Designing a nanobody against ribosomal silencing factor RsfS

The target is the bacterial ribosomal silencing factor RsfS: MEARKKALLAARLAEERKAEDVVVLDMRKVANFCDYFVICSAASQRRAAAIAELIEETFDQHGLVLKSVEGKREGVWILLDYSDIVIHIFFKDVRDYYSLDRLWADAKKVNVRGSRKTTPVTP

The starting binder is a nanobody (VHH) of 116 residues: QLQLVESGGGLVQAGGSMRLSCAASGTIRFNAIGWHRQAPGKQRELVAKIIRSLGNYDDSVKGRFTISRDNTKNTVYLQMNSLKVEDTAVYYCAAYDDDEKEFGYWGQGTQVTVSS

Structure prediction before any mutation:
């Protein structure tokens, strides 16, 4: 699976598990360790762990290999390293303080739609 | 207040290796830490940075330098391999100040001299 498609899938799974402020960054011109970041916030530390578990479970079903995980027990800042993408799940209280968007400000944002649901006007 | 102390610099032959250490006075688990260098008459440049376990490198050192951290010791390392005369500089470690959104906590620097 292409790196961009993996990042967008992770973003969608995060949204399905009620993640907030989901952002995908194209890291290819600013970093040499991955192609994309997926960054999101969780309303609680337990929610952060739940988002991580959904992503890991789904990616395992697609045969995607987790290279490493950090911070999952605490749920303050969880990092899932899938080599060409890296997924960051923050407890919301620390998201803005550890401003990855600012540290990597030269990375371009990939358009992520929070909902693809069209307004129901169907009969 | 976070304080950083570099060590490990010195004289080394071209093609050799050296490891720099940056010891912090407190936890740096979530801080971005950068190694910068300044050669005589040049501006200070970022050569590597690390956030959590993710290391990123300037093109001039990629493949030769490795940044790493040991959170139990509050220490960041720069392993420098295949050193070139052009790598001669004062090396500074710096922590990103998340309040000011810039690198704002600097060590005193350690000299690295690469002889041919």
């Amino acid at each position: 699976m292409e790196a961009r498609k993996k990042a967008l899938l992770a973003a969608r799974l995060a949204e399905e598990r009620k993640a907030e402020d989901v952002v995908v960054l194209d890291m290819r011109k600013v970093a040499n360790f991955c192609d994309y970041f997926v960054i999101c916030s969780a309303a609680s530390q337990r929610r952060a762990a739940a988002i991580a578990e959904l992503i890991e479970e789904t990616f395992d079903q697609h045969g995607l290999v987790l290279k490493s995980v950090e911070g999952k027990r605490e749920g303050v800042w969880i990092l899932l390293d899938y080599s060409d993408i890296v997924i960051h799940i923050f407890f919301k209280d620390v998201r803005d303080y550890y401003s990855l968007d600012r540290l990597w400000a030269d990375a371009k944002k990939v358009n992520v739609r929070g909902s693809r649901k069209t307004t129901p006007v169907t009969p | 207040q976070l304080q950083l102390v570099e060590s490990g610099g010195g004289l080394v032959q071209a093609g050799g290796s050296m490891r720099l250490s940056c010891a912090a006075s407190g936890t740096i688990r979530f801080n971005a830490i950068g190694w910068h260098r300044q050669a005589p008459g040049k501006q200070r440049e970022l050569v590597a940075k690390i956030i959590r376990s993710l290391g990123n490198y300037d093109d001039s050192v990629k493949g030769r330098f490795t940044i790493s951290r040991d959170n139990t010791k509050n220490t960041v390392y720069l392993q420098m391999n295949s050193l070139k005369v052009e790598d001669t500089a004062v090396y500074y470690c710096a922590a990103y100040d998340d309040d000011e959104k810039e690198f704002g906590y600097w060590g005193q620097g350690t000299q690295v001299t690469v002889s041919s």

The site on RsfS has a largely hydrophobic floor, where strands present Phe37, Trp77, Leu79 and Val86 alongside the acidic Glu70. A loop contributes Val30 to Phe33, and a partly helical stretch from Tyr97 to Trp104 adds aromatic rings, leucines and the positive Arg102. Both chains are numbered sequentially, so nanobody positions do not follow an antibody numbering scheme.

All structures and binding effects here come from computation, not experiment. Each trial mutates the baseline, the best design so far, and is compared with it.

Trial 1 combines L54H and D98V, and is computed to be strongly unfavorable. In the baseline, the binder's Leu54, in CDR2, nestles among target Phe33, Phe37, Leu79 and Val86, while its Asp98, in CDR3, lies against target Tyr97 and Tyr98. The variant cannot be placed reliably on RsfS, so its contacts are unknown. A polar histidine may suit that oily pocket poorly, but either mutation could be responsible.

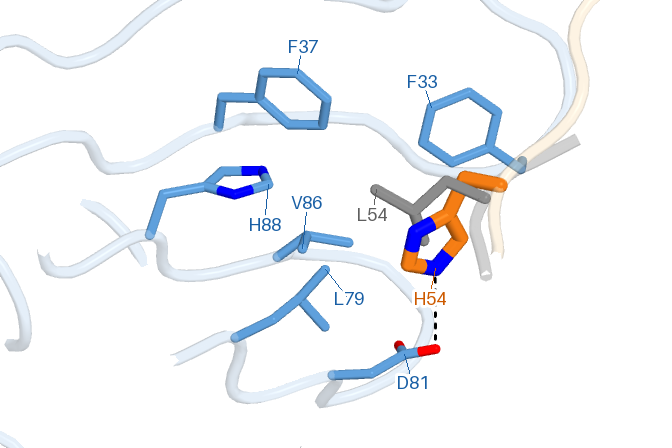
L54H is shown with the old side chain in gray, the new one in orange and target residues, including Phe33, Phe37, Leu79 and Val86, in blue. Each close-up shows one of several predicted models, with close polar atoms joined by dashes; the description keeps to bonds found in a majority of the models.

Trial 2, R29L with N56D, is computed to be unfavorable. In CDR1, leucine gives up the salt bridge from Arg29 to target Glu74 and finds no lasting partner. In CDR2, Asp56 still touches target Ala31 and Phe33 and hydrogen bonds to Asn32, but loses the asparagine's contact with Trp104 and its bond to the Val30 backbone. Aspartate lacks the amide's hydrogen bond donor, which may explain that missing bond.

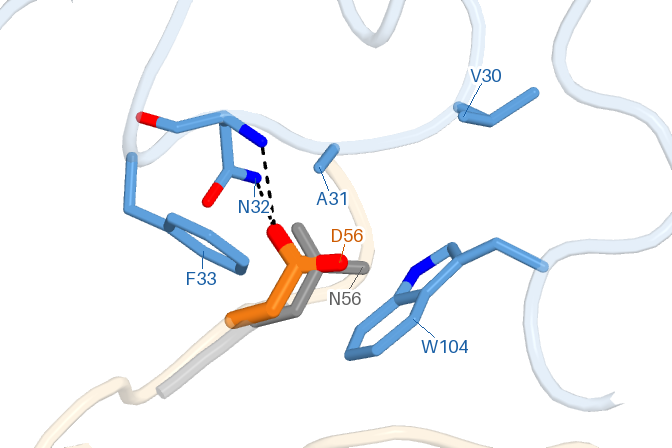
N56D is shown beside target residues Val30 to Phe33 and Trp104.

Trial 3 makes K49V and D98E, a pair computed to be unfavorable. The binder's Glu98 keeps both tyrosine contacts and adds hydrogen bonds to target Ser99, and its Asn56 and Lys101 gain bonds too. However, Val49 in CDR2 loses the lysine's contact with target Trp104, and Ala32 in CDR1 parts from target Leu103. The added polar contacts may be worth less than the lost packing.

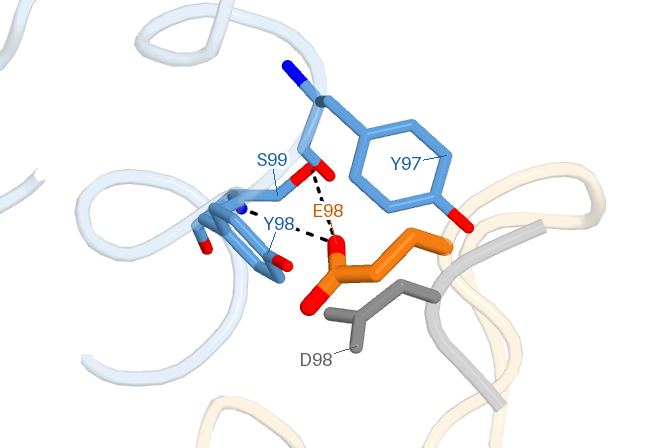
D98E appears with target Tyr97, Tyr98 and Ser99.

In trial 4, L54F and Y96F are computed to be highly unfavorable. No dependable model of the complex emerges. The binder's Tyr96, in CDR3, rests on target Leu103 in the baseline and loses only a hydroxyl, whereas position 54 exchanges a branched side chain for a larger, flat ring. Crowding of the pocket is plausible, though the pair does not isolate it.

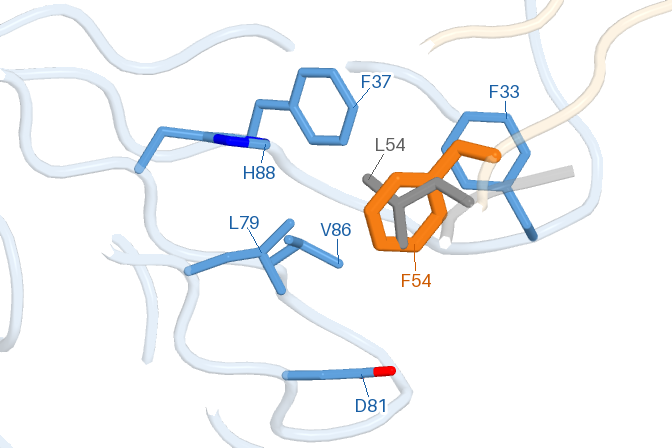
L54F is drawn among target residues including Phe33, Phe37, Leu79 and Val86.

Trial 5 introduces I51L and D98W, and the result is computed to be favorable. Leu51, in CDR2, keeps the isoleucine's contact with target Trp77 and also reaches Leu103. The binder's Trp98 lies against target Tyr97 and Tyr98, as aspartate does, and extends to Ser99 and Leu103. Hydrogen bonds to the target backbone are lost, from binder Asn56 to Val30 and from binder Lys101 to Asp96 and Tyr97, but broader hydrophobic burial appears to outweigh them. Both mutations enter the baseline.

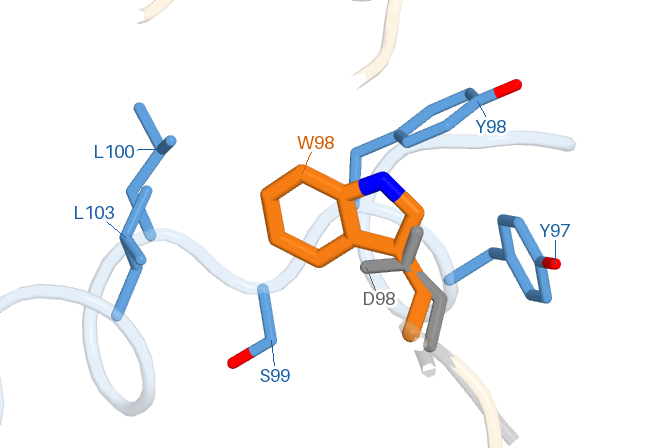
D98W is shown with target residues Tyr97 to Leu100 and Leu103.

Trial 6 pairs L54Y with W98V and is computed to be strongly unfavorable. The variant's position on the target is uncertain. Tyrosine would bring bulk and a hydroxyl into the pocket that holds the binder's Leu54, and valine is probably too short to span the surface its Trp98 covers.

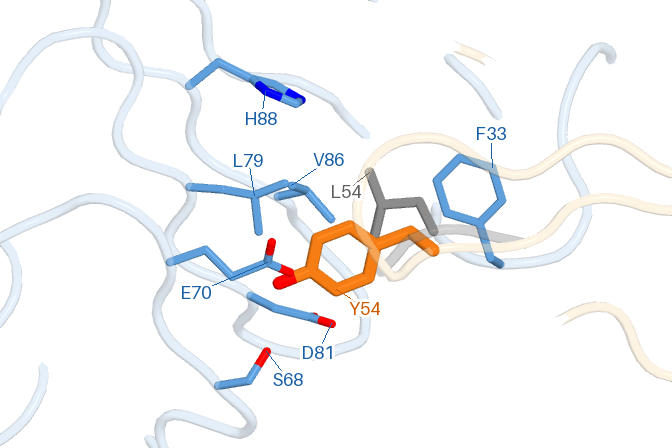
L54Y, laid onto the earlier design's pose, is shown near target residues including Phe33, Glu70, Leu79 and Val86.

For trial 7, L54W plus N56W is computed to be very unfavorable, with no trustworthy binding arrangement. In the baseline, the binder's Leu54 occupies its pocket while Asn56 fits against target Ala31 and Phe33 and bonds to the Asn32 backbone. Both touch Phe33, and two indole rings may be more than this corner can hold.

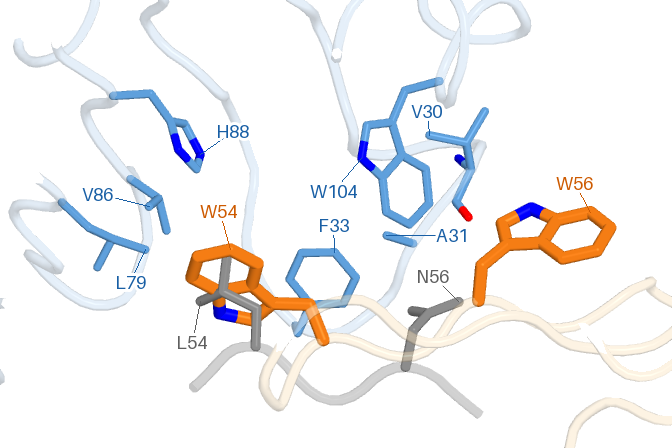
L54W and N56W appear with target residues including Ala31, Phe33, Leu79 and Trp104.

Trial 8, with W98F and D99W, is computed to be unfavorable by a wide margin. The binder's Phe98 retains target Tyr97 and Tyr98 but no longer reaches Ser99 or Leu103. Next to it in CDR3, Trp99 touches only target Tyr97, just as the aspartate does. Extra bulk at 99 apparently cannot replace reach at 98.

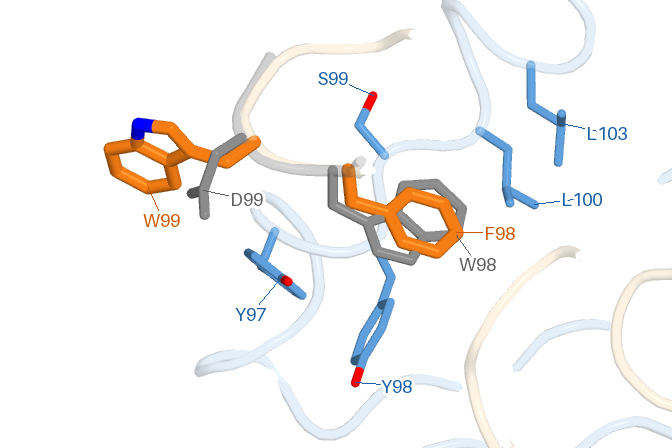
W98F and D99W are drawn against target residues Tyr97 to Leu100 and Leu103.

Trial 9 changes two CDR2 neighbors through R52K and S53R, and is computed to be unfavorable. Lys52 preserves the salt bridge to target Glu70 and the packing against Glu70, Trp77 and Leu79, but lacks arginine's hydrogen bond to the Trp77 backbone. Arg53 trades the serine's hydrogen bonds with Glu70 for contact with target Ser68. This suggests that hydrogen bond geometry matters here as well as charge.

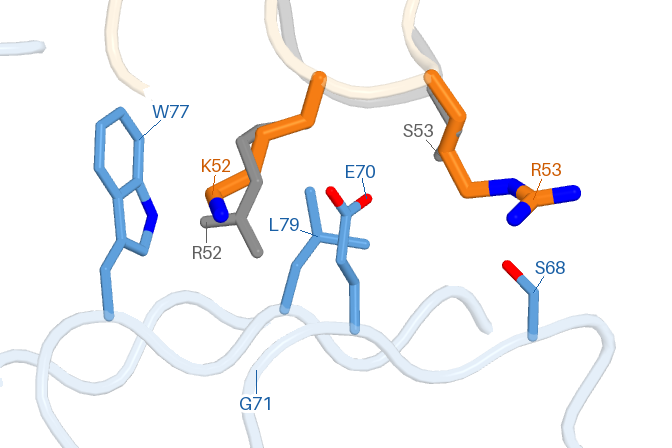
R52K and S53R are shown with target Ser68, Glu70, Gly71, Trp77 and Leu79.

In trial 10, the combination of W98D and K101G is computed to be unfavorable. Restoring aspartate shrinks the footprint of position 98 to target Tyr97 and Tyr98. Glycine, in CDR3, only grazes target Arg102, against which the lysine packs. Both mutations remove contact surface, a likely source of the setback.

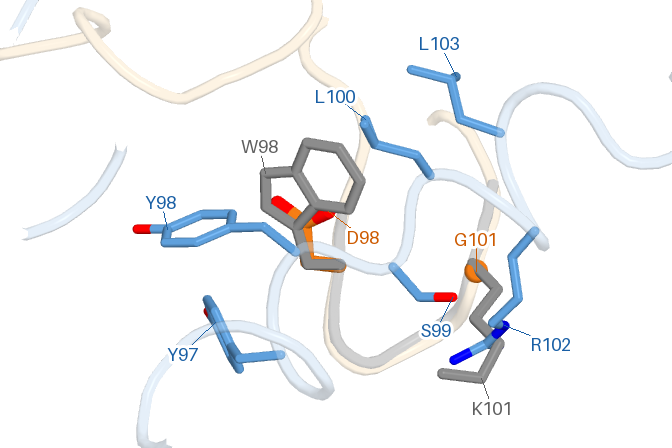
W98D and K101G appear beside target residues including Tyr97, Tyr98, Arg102 and Leu103.

Trial 11 brings Y96H and K101N, which together are computed to be favorable. The binder's His96 keeps the tyrosine's contact with target Leu103. Its Asn101 still lies against target Arg102 and now hydrogen bonds to that residue's backbone, while the backbone of binder Trp98 also bonds to Arg102. Some packing disappears: binder Ala32, Asn56 and Trp98 leave target Leu103, Trp104 and Ser99, respectively. The new bonds, and removal of a positive charge beside an arginine, may more than compensate. Both mutations are carried forward.

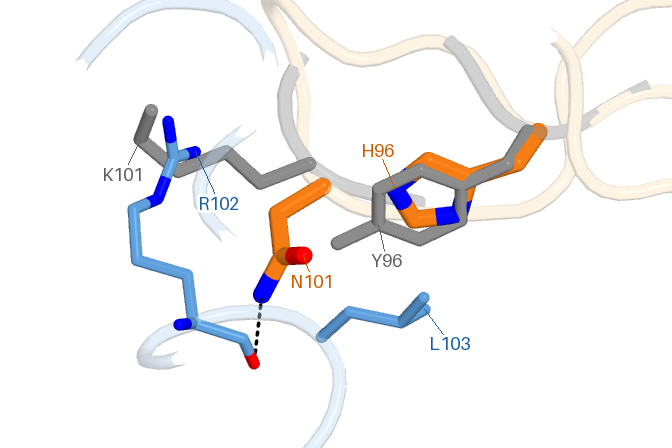
K101N and Y96H are shown with target Arg102 and Leu103.

Trial 12, S53N with W98K, is computed to be strongly unfavorable, and the model is too uncertain to yield contacts. Asparagine could disturb the hydrogen bonds between binder Ser53 and target Glu70. Lysine removes the ring that covers target Tyr97, Tyr98 and Leu103, and would put a positive charge near Arg102.

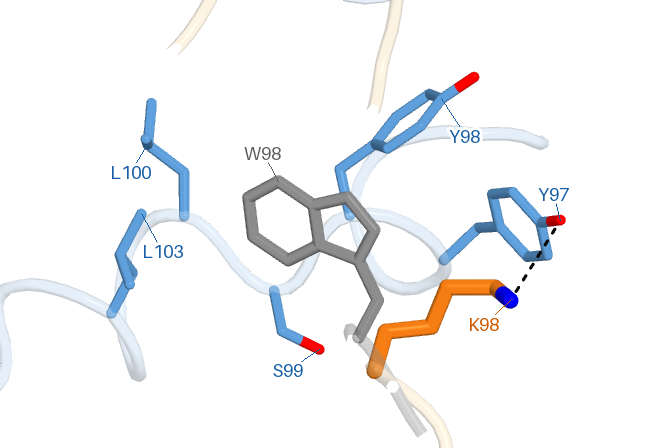
W98K is drawn with target residues Tyr97 to Leu100 and Leu103.

The mutations of trial 13, R52N and N56F, are computed to be highly unfavorable. The nanobody has no reliable placement, so only the baseline offers clues. A short, neutral asparagine at 52 cannot reproduce the salt bridge to target Glu70, and a phenylalanine side chain at 56 cannot hydrogen bond to the target's Asn32 backbone.

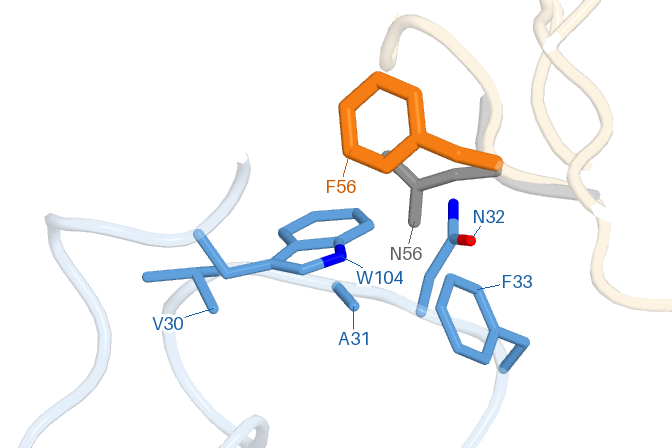
N56F appears next to target residues Val30 to Phe33 and Trp104.

Trial 14 makes A32V and D99S, and is computed to be favorable. The binder's Val32 brushes target Leu103, where the baseline alanine has no persistent contact. Its Ser99, like the aspartate, only skims target Tyr97 and Arg102. These light contacts do not explain the result, although binder Trp98 now also packs against target Trp77, suggesting an indirect effect. Both mutations join the baseline.

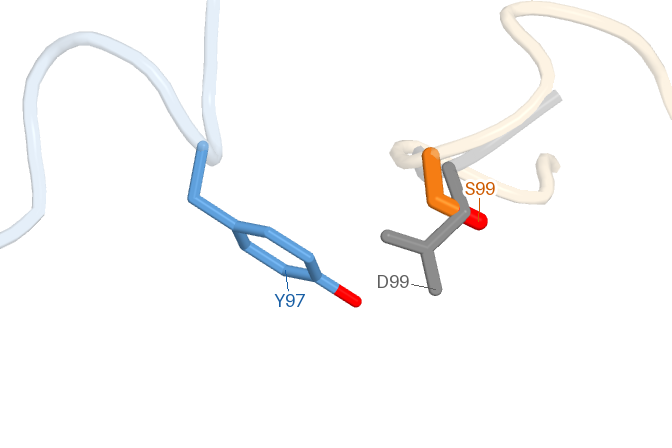
D99S is shown near target Tyr97.

In trial 15, S99T and N101R are computed to be very unfavorable. The binder's Thr99 makes only a glancing contact with target Tyr97. Its Arg101 still lies against target Arg102, but loses the backbone hydrogen bond and brings two positive charges close together. Binder Trp98 also parts from target Trp77. Repulsion and a looser CDR3 fit are reasonable explanations, though threonine may contribute.

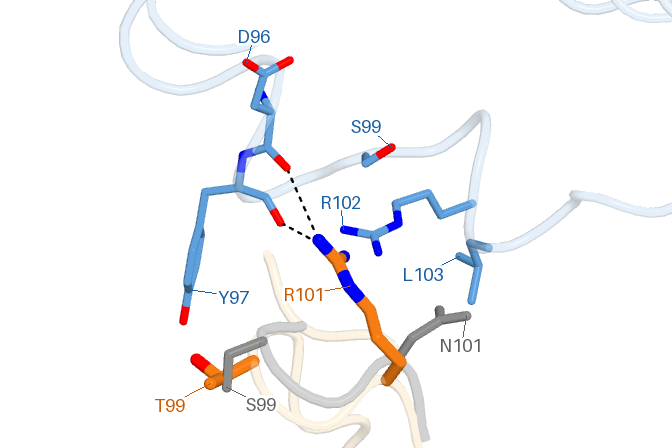
N101R and S99T are drawn with target residues including Tyr97, Arg102 and Leu103.

Trial 16 combines W98F and N101Q, with an effect computed to be strongly unfavorable. The binder's Phe98 holds on to the two target tyrosines but loses Trp77, Leu103 and the hydrogen bond to Arg102. Its Gln101, one methylene longer than asparagine, touches Arg102 without bonding to its backbone. Even conservative mutations can evidently undo contacts that depend on size and length.

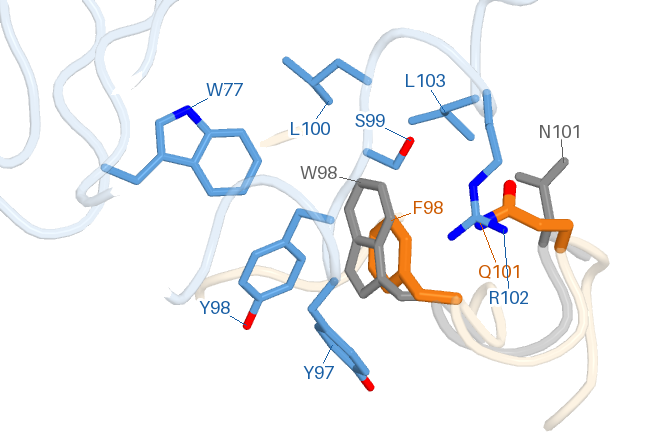
W98F and N101Q appear with target residues including Trp77, Tyr97, Tyr98, Arg102 and Leu103.

For trial 17, L51F with N101W is computed to be unfavorable by a large margin, leaving no well-defined complex. In the baseline, the binder's Leu51 sits against target Trp77 and Leu100, where a rigid ring may not fit. Tryptophan at 101 would probably also forfeit the asparagine's bond to the target's Arg102 backbone.

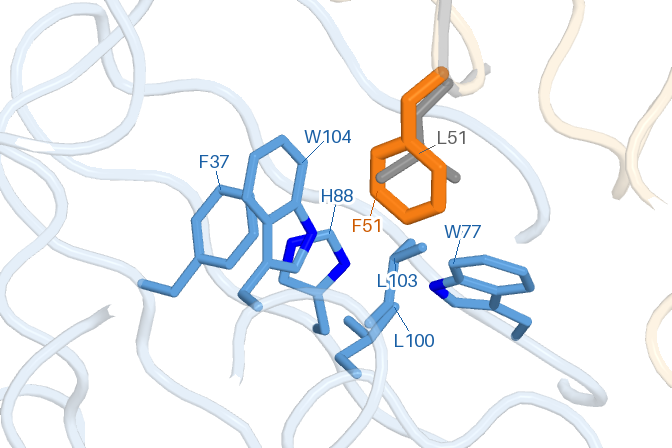
L51F is shown among target residues including Trp77, Leu100, Leu103 and Trp104.

Trial 18 introduces R29I and W98E, and is computed to be highly unfavorable. How this variant would sit on RsfS is unresolved. Isoleucine cannot form the salt bridge to target Glu74, and glutamate would put a charge where the indole covers target Trp77, Tyr97, Tyr98 and Leu103. Both losses may matter.

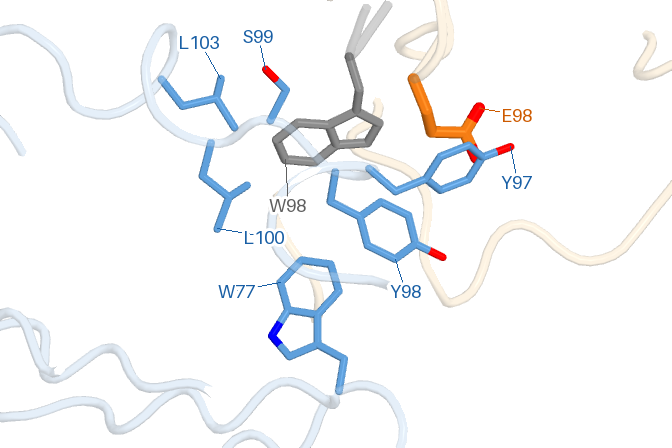
W98E is drawn beside target residues including Trp77, Tyr97, Tyr98 and Leu103.

The best design overall comes from trial 14. It carries A32V, I51L, Y96H, D98W, D99S and K101N, is computed to be far more favorable than the start, and has a confidently predicted interface.

Its sequence is: QLQLVESGGGLVQAGGSMRLSCAASGTIRFNVIGWHRQAPGKQRELVAKILRSLGNYDDSVKGRFTISRDNTKNTVYLQMNSLKVEDTAVYYCAAHDWSENEFGYWGQGTQVTVSS

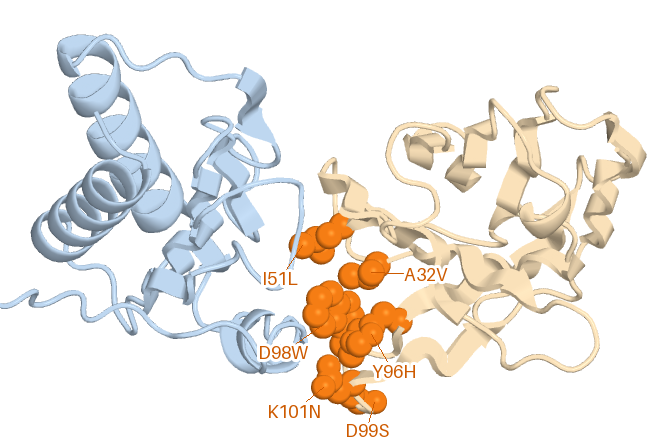
The whole final complex is shown with the target in pale blue, the binder in pale orange and the side chains that differ from the start as orange spheres.

Against RsfS, the predictions favor a binder whose CDR2 fits the strand surface closely. That means leucine at 54 for the pocket of target Phe33, Phe37, Leu79 and Val86, leucine at 51 against target Trp77, arginine at 52 and serine at 53 to engage target Glu70, and asparagine at 56 for the target's Asn32 backbone. Around these, binder Arg29 pairs with target Glu74, binder Phe30 lies on target Val76, Trp77 and Tyr98, and binder Lys49 rests on target Trp104. In CDR3, the predictions favor tryptophan at 98 to span the aromatic patch out to target Leu103, a small serine at 99, and a short, neutral asparagine at 101 to bond with the target's Arg102 backbone.

The predictions disfavor rings at binder positions 51, 54 and 56, smaller or charged replacements for Trp98, a positive charge at 101, and loss of either salt bridge. Because every trial changes two residues, these preferences are inferences, best supported at 54 and 98, where several different replacements for leucine and tryptophan all point the same way.